# Fitting a nanobody to the helices of RsbS

The nanobody covers a mostly helical surface of RsbS, a bacterial negative regulator of sigma-B. Methionines and other nonpolar side chains lie across this surface, interspersed with acidic residues and arginines.

Target sequence: MEGVLHAGGTPIVTITGCVIVAIRDDLDDQSVMHLQDELVEEVARRGARGVIIDISALEIVDTFAGRMIGSMAQMARMMNARTILVGMRPAVAMTLVELGMTLVGVETALNADKAMNLIVNDLPPVALAQ

Starting nanobody: QVQLVESGGGSVQAGGSLRLSCAASGYTSGIRIIAWFRQAPGKGDERVAVILISSGDTNYADSVKGRFTISQDNAKNTVYLQMNSLKPEDTALYYCASLFQDPDDFFNMNWGQGTQVTVSS

In silico complex, binder last:
């Protein structure tokens, strides 16, 4: 089942059992709360097997962004769905690794197509370079 | 603040039944989701069952579908896990978790301490 839903101006796209959300760098607290509410309902409604979070718009991952991603991952884990980050800029990826900042239960993939392939085909996580 | 307390664990022979309880206290109005997890010796956590508090929608792990049922009693702020046709591989520490939302904040998880279930052949 496929579709597009807007949660406070943030599109939530559902394709083939995957729910895809692109995180904007201008989201405020109220917009994030609306996004979280709509995401829970969409994952439940679709029986989603994975949540794909596109962070290509983020130049940095600060504490707010990290907590937001972690919040979505906790929800996905409760719903037995995988969480996969895509679109990490090289600087962001290095920051997460170098700071030892691990988001529990969060996987990574190069792009949404790769992430969907992992979810749809029930493939194991891709190991990060050490 | 939300506190979760599990009860109802114990030992049972294969084919038997148990009912686990997850009693929530504190700021229970913020709870969005309650789920049961289990951790068998030497294995990672497995999400067994989940209930969305507002809609009552449920979902189950494939390993327990048709045998386990999650339900809620809103008057007691308690969620139950009815476990039927138990197998030795169901032996695990069972614990509940809540996904709750403080006003104007992100989702957070809170965990119970767990209750042991042992199924003997």
């Amino acid at each position: 089942m496929e579709g597009v839903l807007h949660a406070g101006g943030t599109p939530i796209v559902t394709i083939t059992g995957c729910v895809i959300v692109a995180i904007r760098d201008d989201l405020d607290d109220q917009s994030v709360m609306h996004l979280q509410d709509e995401l829970v309902e969409e994952v439940a409604r679709r029986g989603a097997r994975g949540v794909i979070i596109d962070i290509s718009a983020l130049e940095i991952v600060d504490t707010f962004a990290g907590r937001m991603i972690g919040s979505m991952a906790q929800m996905a884990r409760m719903m037995n769905a995988r969480t996969i980050l895509v679109g990490m800029r090289p600087a962001v990826a290095m920051t997460l690794v170098e700071l030892g900042m691990t988001l529990v239960g969060v996987e990574t993939a190069l792009n949404a197509d790769k992430a969907m392939n992992l979810i749809v085909n029930d493939l194991p996580p891709v190991a990060l370079a050490q | 603040q939300v506190q979760l307390v599990e009860s109802g664990g114990g030992s049972v022979q294969a084919g038997g039944s148990l009912r686990l309880s997850c009693a929530a206290s504190g700021y229970t109005s913020g709870i969005r989701i309650i789920a049961w997890f289990r951790q068998a010796p030497g294995k990672g956590d497995e999400r067994v069952a989940v209930i969305l508090i507002s809609s009552g929608d449920t979902n189950y792990a494939d390993s327990v579908k048709g045998r386990f049922t999650i339900s809620q009693d809103n008057a007691k702020n308690t969620v139950y896990l009815q476990m039927n046709s138990l197998k030795p591989e169901d032996t695990a520490l069972y614990y509940c978790a809540s996904l709750f939302q403080d006003p104007d904040d992100f989702f957070n998880m809170n965990w119970g301490q767990g209750t042991q279930v042992t199924v003997s052949s």

Numbering is sequential along each chain and follows no antibody scheme. At the outset, the binder's CDR3 loop lays Leu99, Phe106 and Phe107 against the helices, while CDR1 and framework residues gather around target Met78. Every structure and binding effect here is computed, and however plausible, none has been measured.

Each round mutates the running best, initially the starting nanobody, and its mutations carry forward only if the variant ranks higher.

## CDR3 and the methionine patch

Q: What happens when L52V, L99I and F107L exchange one nonpolar side chain for another?

A: Predicted affinity falls sharply. Beforehand, binder Leu52 touches target Ala44 and Met79, Leu99 meets Gln74, Met75 and Met78, and Phe107 spans Gln36, Val40, Ser71 and Met75. The variant cannot be placed reliably on the target. Shape seems to matter even among nonpolar residues, though no single mutation can be blamed.

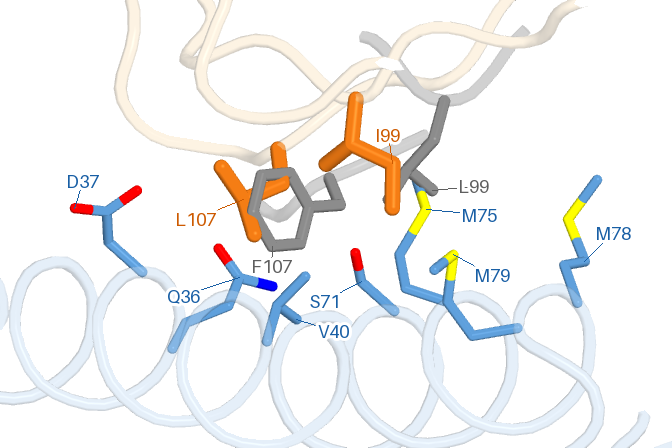
F107L and L99I near target Val40, Met75 and Met78, with old side chains gray, new ones orange and target residues blue. Only one of the repeated predictions is pictured each time, with dashes for its possible hydrogen bonds; the text follows the consensus of the predictions, so the two can differ.

Q: How does the design respond to L99F, D105Q and N108S?

A: It ranks lower. Binder Phe99 keeps the leucine's partners and adds target Ser71, but binder Phe106 loses Ser71, and Phe107 loses target Val40 and Met75. The new ring may crowd its neighbors. Gln105 also gives up a salt bridge to target Arg67, while position 108 stays peripheral.

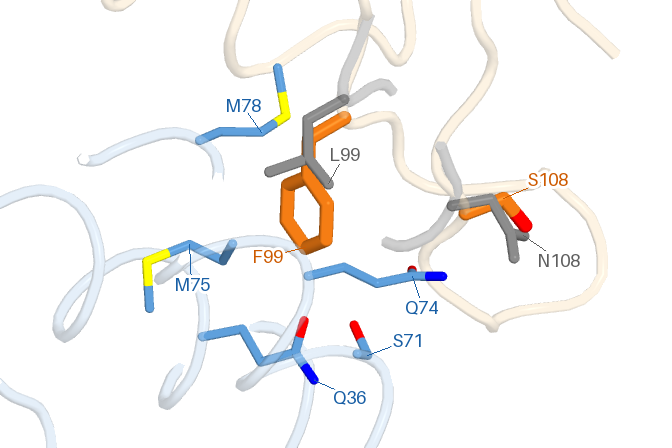
L99F and N108S beside target Ser71, Gln74, Met75 and Met78.

Q: What follows from pairing L52I with A97F?

A: Computed binding goes down steeply, and no trustworthy pose emerges. Binder Ala97 originally sits against target Met78, where a phenyl ring may not fit. Isoleucine also changes the branching that faces target Ala44 and Met79, so either mutation could contribute.

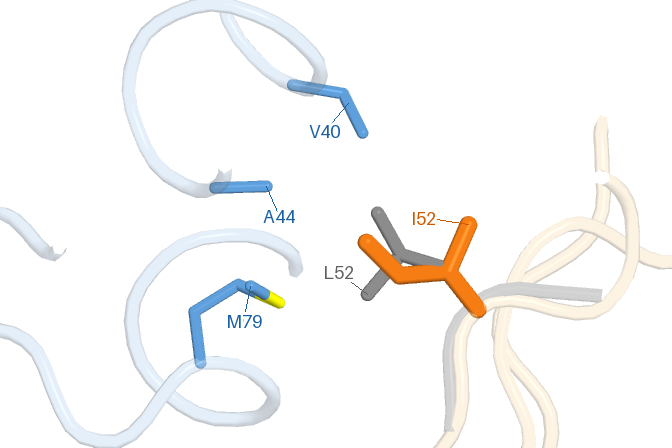
L52I, overlaid on the earlier design's pose, near target Val40, Ala44 and Met79.

Q: Where do I33T, F106P and N108Q leave the design?

A: It ranks about the same. Binder Phe106 covers target Val32, Met33, Phe64, Arg67, Met68 and Ser71, whereas proline reaches only Asp29 and Met33. Thr33 keeps target Met78 but loses Met79, and Gln108 has no lasting partner. The contacts do not explain why shedding so much packing costs so little.

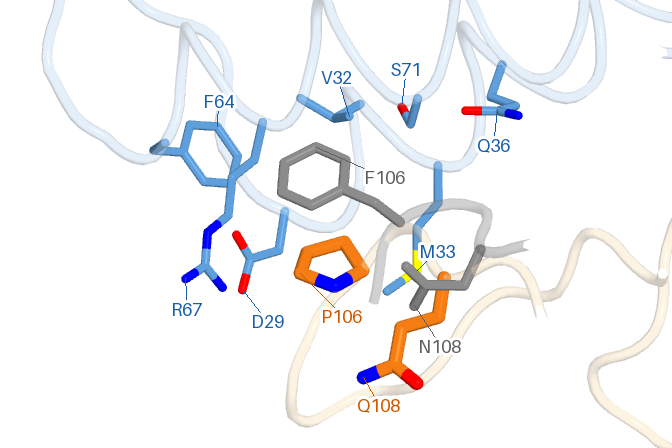
F106P and N108Q with target Asp29, Met33, Phe64 and Arg67.

Q: What does F107T do alone?

A: Predicted affinity falls. The binder's new threonine hydrogen-bonds to target Gln36 and still rests on Ser71, but no longer reaches Val40 or Met75, and the backbone hydrogen bond to Ser71 disappears. A small polar group apparently cannot replace a ring that bridges two helices.

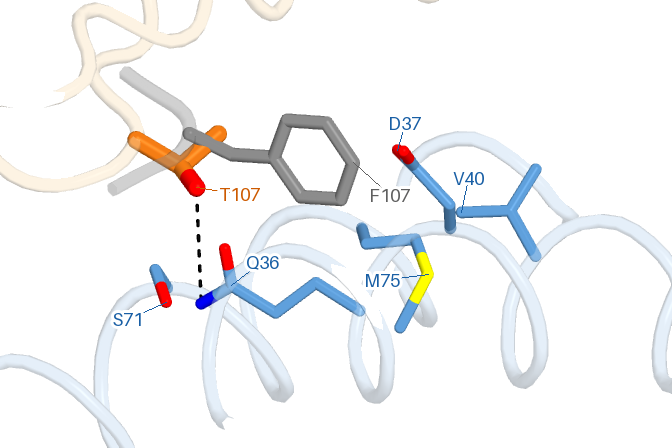
F107T among target Gln36, Val40, Ser71 and Met75.

Q: And A35L, in CDR1?

A: The variant ranks far lower, with no dependable placement on the target. Binder Ala35 lies directly against target Met78. Its methyl group probably fills the available room, so that leucine's extra carbons obstruct the fit.

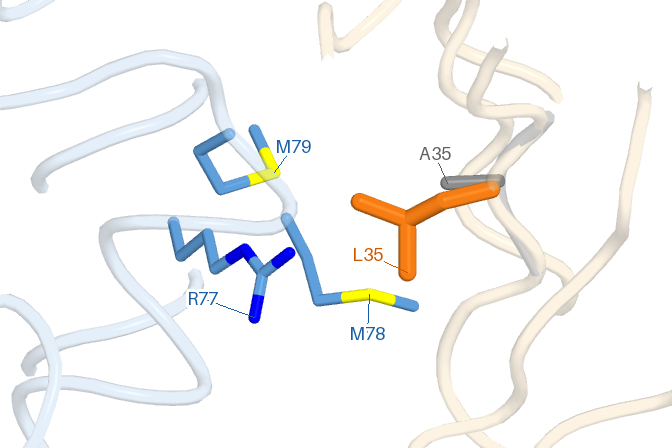
A35L, overlaid on the earlier design's pose, beside target Arg77, Met78 and Met79.

## The acidic helix and the CDR3 contacts

Q: What comes of S54R together with D105G?

A: Computed binding goes up, and this becomes the running best. Binder Gly105 surrenders the salt bridge to target Arg67 and only brushes Val32, Met33 and Gln36. Arg54 grazes target Asp37, where serine grazed Glu41. Positive charge may suit this acidic stretch, or glycine may relax the loop. New packing appears on target Val40 and Met79, but it also arises in lower-ranked variants, so it is a weak explanation.

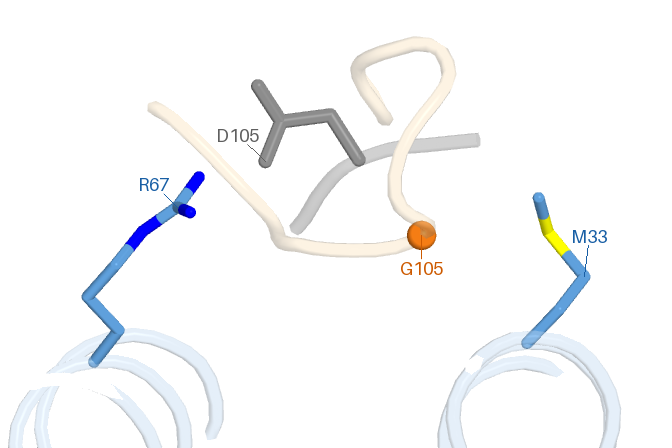
D105G near target Met33 and Arg67.

Q: How do R32L, L52V and F106G fare?

A: Predicted affinity falls a long way. Binder Leu32 cannot form arginine's salt bridges to target Asp37 and Glu41. Val52 keeps target Val40 but loses Ala44 and Met79, and Gly106 leaves the ring's patch uncovered. Binder Arg54 and Ser55 pick up bonds to target Glu41, apparently too little to compensate.

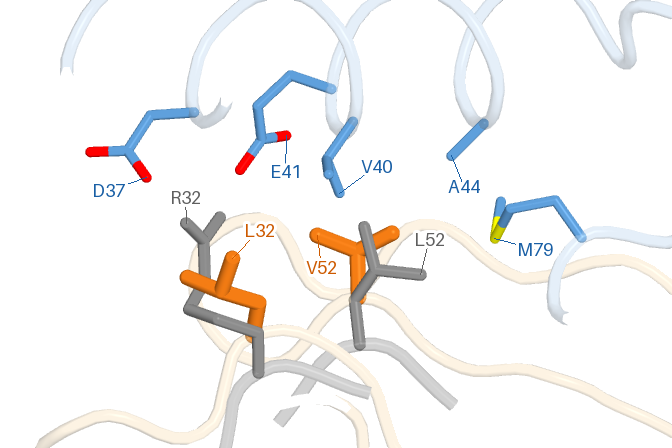
L52V and R32L facing target Asp37, Val40, Glu41, Ala44 and Met79.

Q: What is the effect of D57I, Q101V and N108A?

A: The design ranks higher, and all three mutations join the running best. Binder Asp57 holds a negative charge near target Glu41; isoleucine removes it and rests on target Ala44. Trading repulsion for packing is a plausible cause, though it is not isolated. Val101 loses a hydrogen bond to target Asp37, and Ala108 stays marginal. Elsewhere, binder Ser55 and the Gly105 backbone gain hydrogen bonds to target Glu41 and Gln36, respectively.

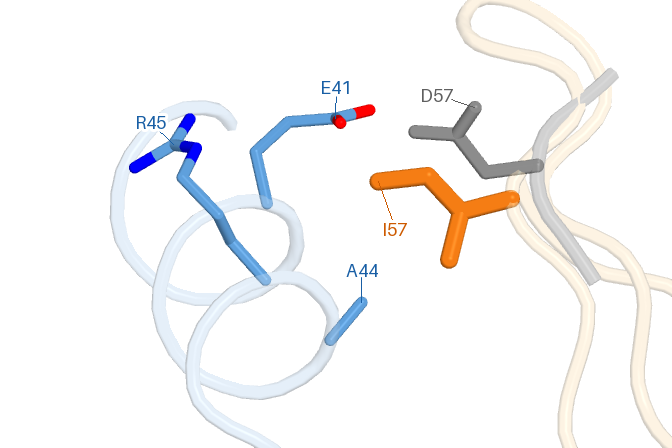
D57I beside target Glu41, Ala44 and Arg45.

Q: Which way do S55L and F106R move the prediction?

A: Computed binding goes down sharply. Binder Leu55 touches target Glu41 but loses serine's hydrogen bond to it. Arg106 finds a salt bridge with target Asp29, yet leaves Met68 and Ser71 and brings positive charge close to Arg67. That repulsion and the lost contacts may outweigh the new ion pair.

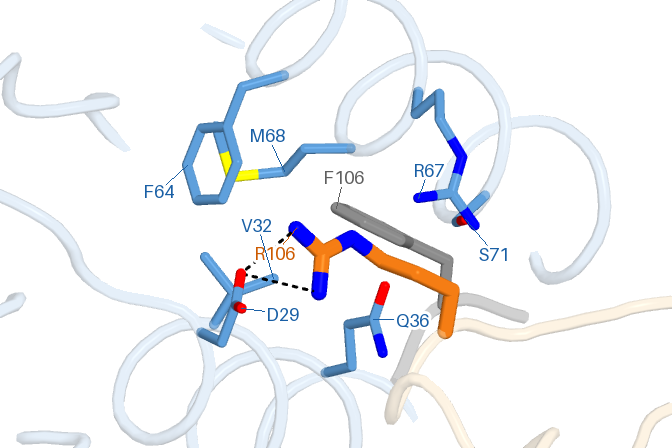
F106R among target Asp29, Val32, Phe64 and Arg67.

Q: What if S55L comes with D102N and F107S?

A: This variant ranks far lower. The hydrogen bond to target Glu41 again disappears, and the binder's neutral Asn102 loses aspartate's salt bridge to target Arg67. Ser107 hydrogen-bonds to target Gln36 and Ser71 but abandons Val40 and Met75. Polar groups already bond well with water, so such new bonds may repay little.

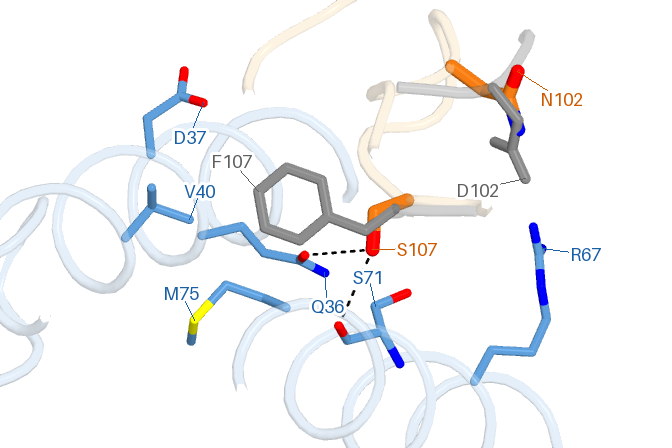
F107S and D102N with target Gln36, Arg67, Ser71 and Met75.

Q: How about the neighboring mutations F106Y and F107N?

A: Predicted affinity falls steeply. Binder Tyr106 adds just a hydroxyl, yet keeps only target Arg67 from its former patch. Asn107 engages target Ser71 alone, and binder Asp102 loses its salt bridge. Added polarity may unsettle the loop, though the two effects cannot be separated.

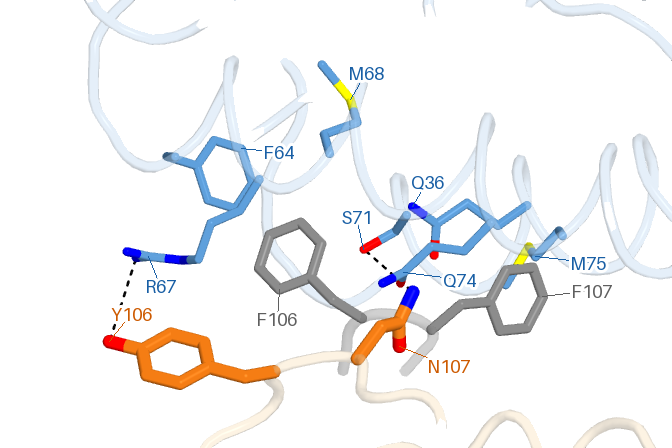
F107N and F106Y near target Phe64, Arg67, Ser71 and Met75.

## Around target Met78 and Met79

Q: What does I33A do by itself?

A: Predicted affinity rises, and the running best takes on Ala33. Binder Ile33 lies against target Val40, Met78 and Met79, whereas alanine scarcely reaches Met78. No new contact accounts for the gain. Perhaps the branched side chain is a strained fit, and trimming it lets the surfaces settle.

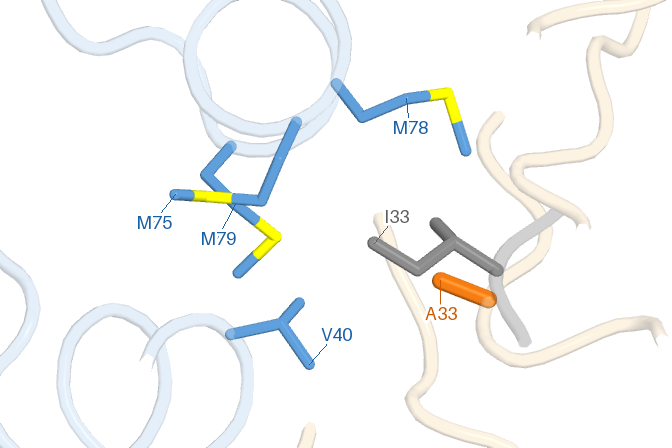
I33A beside target Val40, Met78 and Met79.

Q: How does V50T, in CDR2, compare?

A: Computed binding holds about level, so Val50 stays. The binder's threonine, similar in shape, keeps the contact with target Met79 and hydrogen-bonds to the Met78 backbone. Binder Arg47 loses its own bond to that backbone, suggesting an even trade.

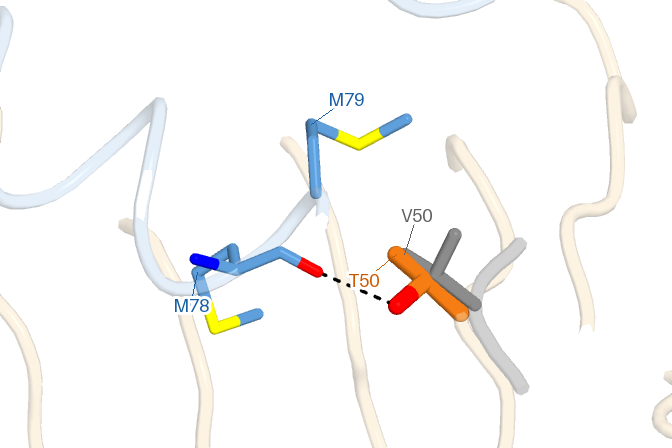
V50T next to target Met78 and Met79.

## Across both helices

Q: What results from I57T, L99K and F107P?

A: The design ranks far lower. Binder Thr57 and Lys99 gain hydrogen bonds to target Glu41 and Ser71, respectively, but lysine brings charge among the methionines, which is probably costly. Pro107 lacks both the aromatic ring and a backbone NH, and retains only packing on target Ser71. The salt bridge from binder Asp45 to target Arg77 also breaks.

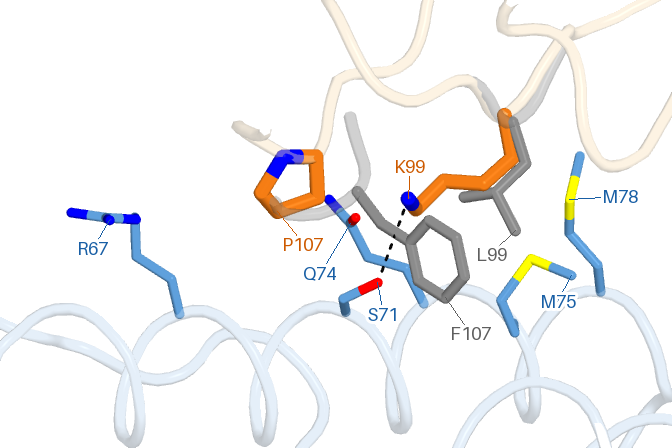
F107P and L99K near target Ser71, Met75 and Met78, with the old binder overlaid on the new pose.

Q: Where do R32I, L52H and N59R take the design?

A: Computed binding goes down heavily. Binder Arg59 exchanges a hydrogen bond to the target backbone at Ala44 for bonds at Ala48 and Met79. Meanwhile, Ile32 forfeits the salt bridge to target Asp37, and His52 loses leucine's packing on target Glu41, Ala44 and Met79. These losses seem to dominate.

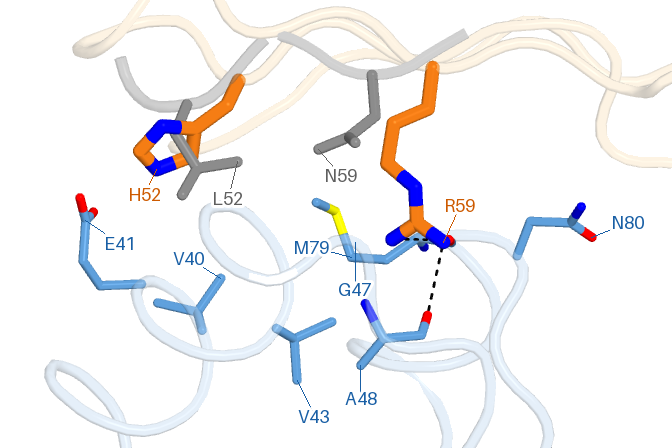
N59R and L52H with target Glu41, Gly47, Ala48 and Met79.

Q: What happens with R32Y, D102Y and F107S?

A: Predicted affinity falls by a wide margin. Binder Tyr32 replaces the salt bridge to target Asp37 with a hydrogen bond and packing, and Tyr102 loses the bridge to target Arg67. Ser107 bonds to target Ser71 and Gln74 but lacks the ring's reach. Removing ion pairs and nonpolar contact together probably compounds the cost.

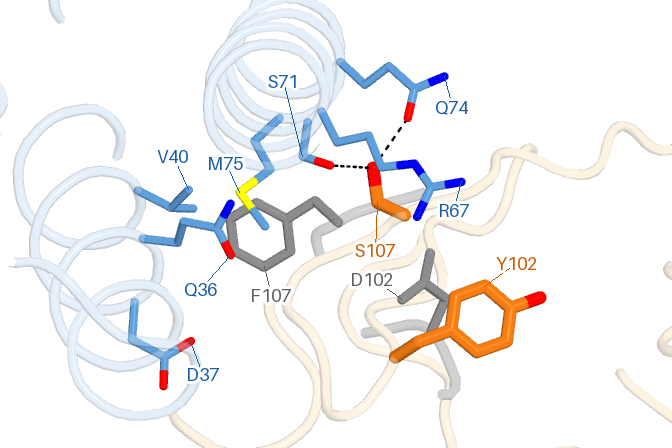
F107S and D102Y near target Arg67, Ser71, Gln74 and Met75.

Q: What is the effect of A97S?

A: The ranking is essentially unchanged, and Ala97 stays. Either side chain only skims target Met78, although binder Phe37 loses its contact with that methionine in the variant. Serine appears small enough to be tolerated.

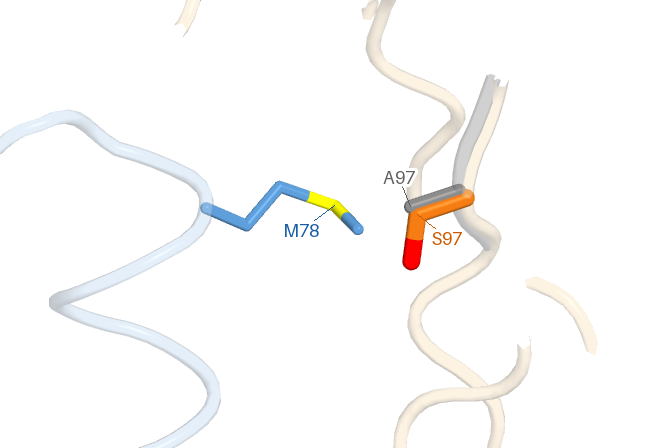
A97S beside target Met78.

## The whole interface

The overall best design carries I33A, S54R, D57I, Q101V, D105G and N108A. It ranks far higher than the starting nanobody, and its interface is predicted with confidence.

Its sequence: QVQLVESGGGSVQAGGSLRLSCAASGYTSGIRAIAWFRQAPGKGDERVAVILIRSGITNYADSVKGRFTISQDNAKNTVYLQMNSLKPEDTALYYCASLFVDPDGFFAMNWGQGTQVTVSS

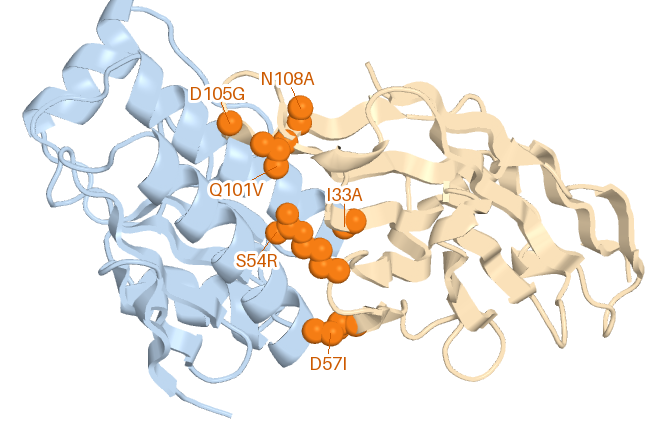
The whole final complex, with the target pale blue, the binder pale orange and side chains that differ from the start as orange spheres.

The predictions favor a nonpolar center with binder Phe107 spanning target Val40 and Met75. Every variant replacing that ring ranks lower, including one that changes nothing else. Leucines at binder positions 52 and 99 also appear preferred, though they are only changed alongside other residues. Phe106 covers the patch around target Phe64, but one proline-containing variant holds level without it.

Near target Met78, the predictions favor small side chains: alanine at binder positions 33 and 35, and alanine or serine at 97. Around the edge they lean toward complementary partners, with binder Arg32 and Arg54 facing target Asp37, Ser55 facing Glu41, Asp102 and Asp104 facing Arg67, and Asp45 facing Arg77. Nonpolar Ile57 rests on target Ala44.

For predicted affinity, the things to avoid are bulk beside target Met78, like charges near target Glu41 or Arg67, and hydrogen bonds gained at the expense of the packing made by binder Phe107.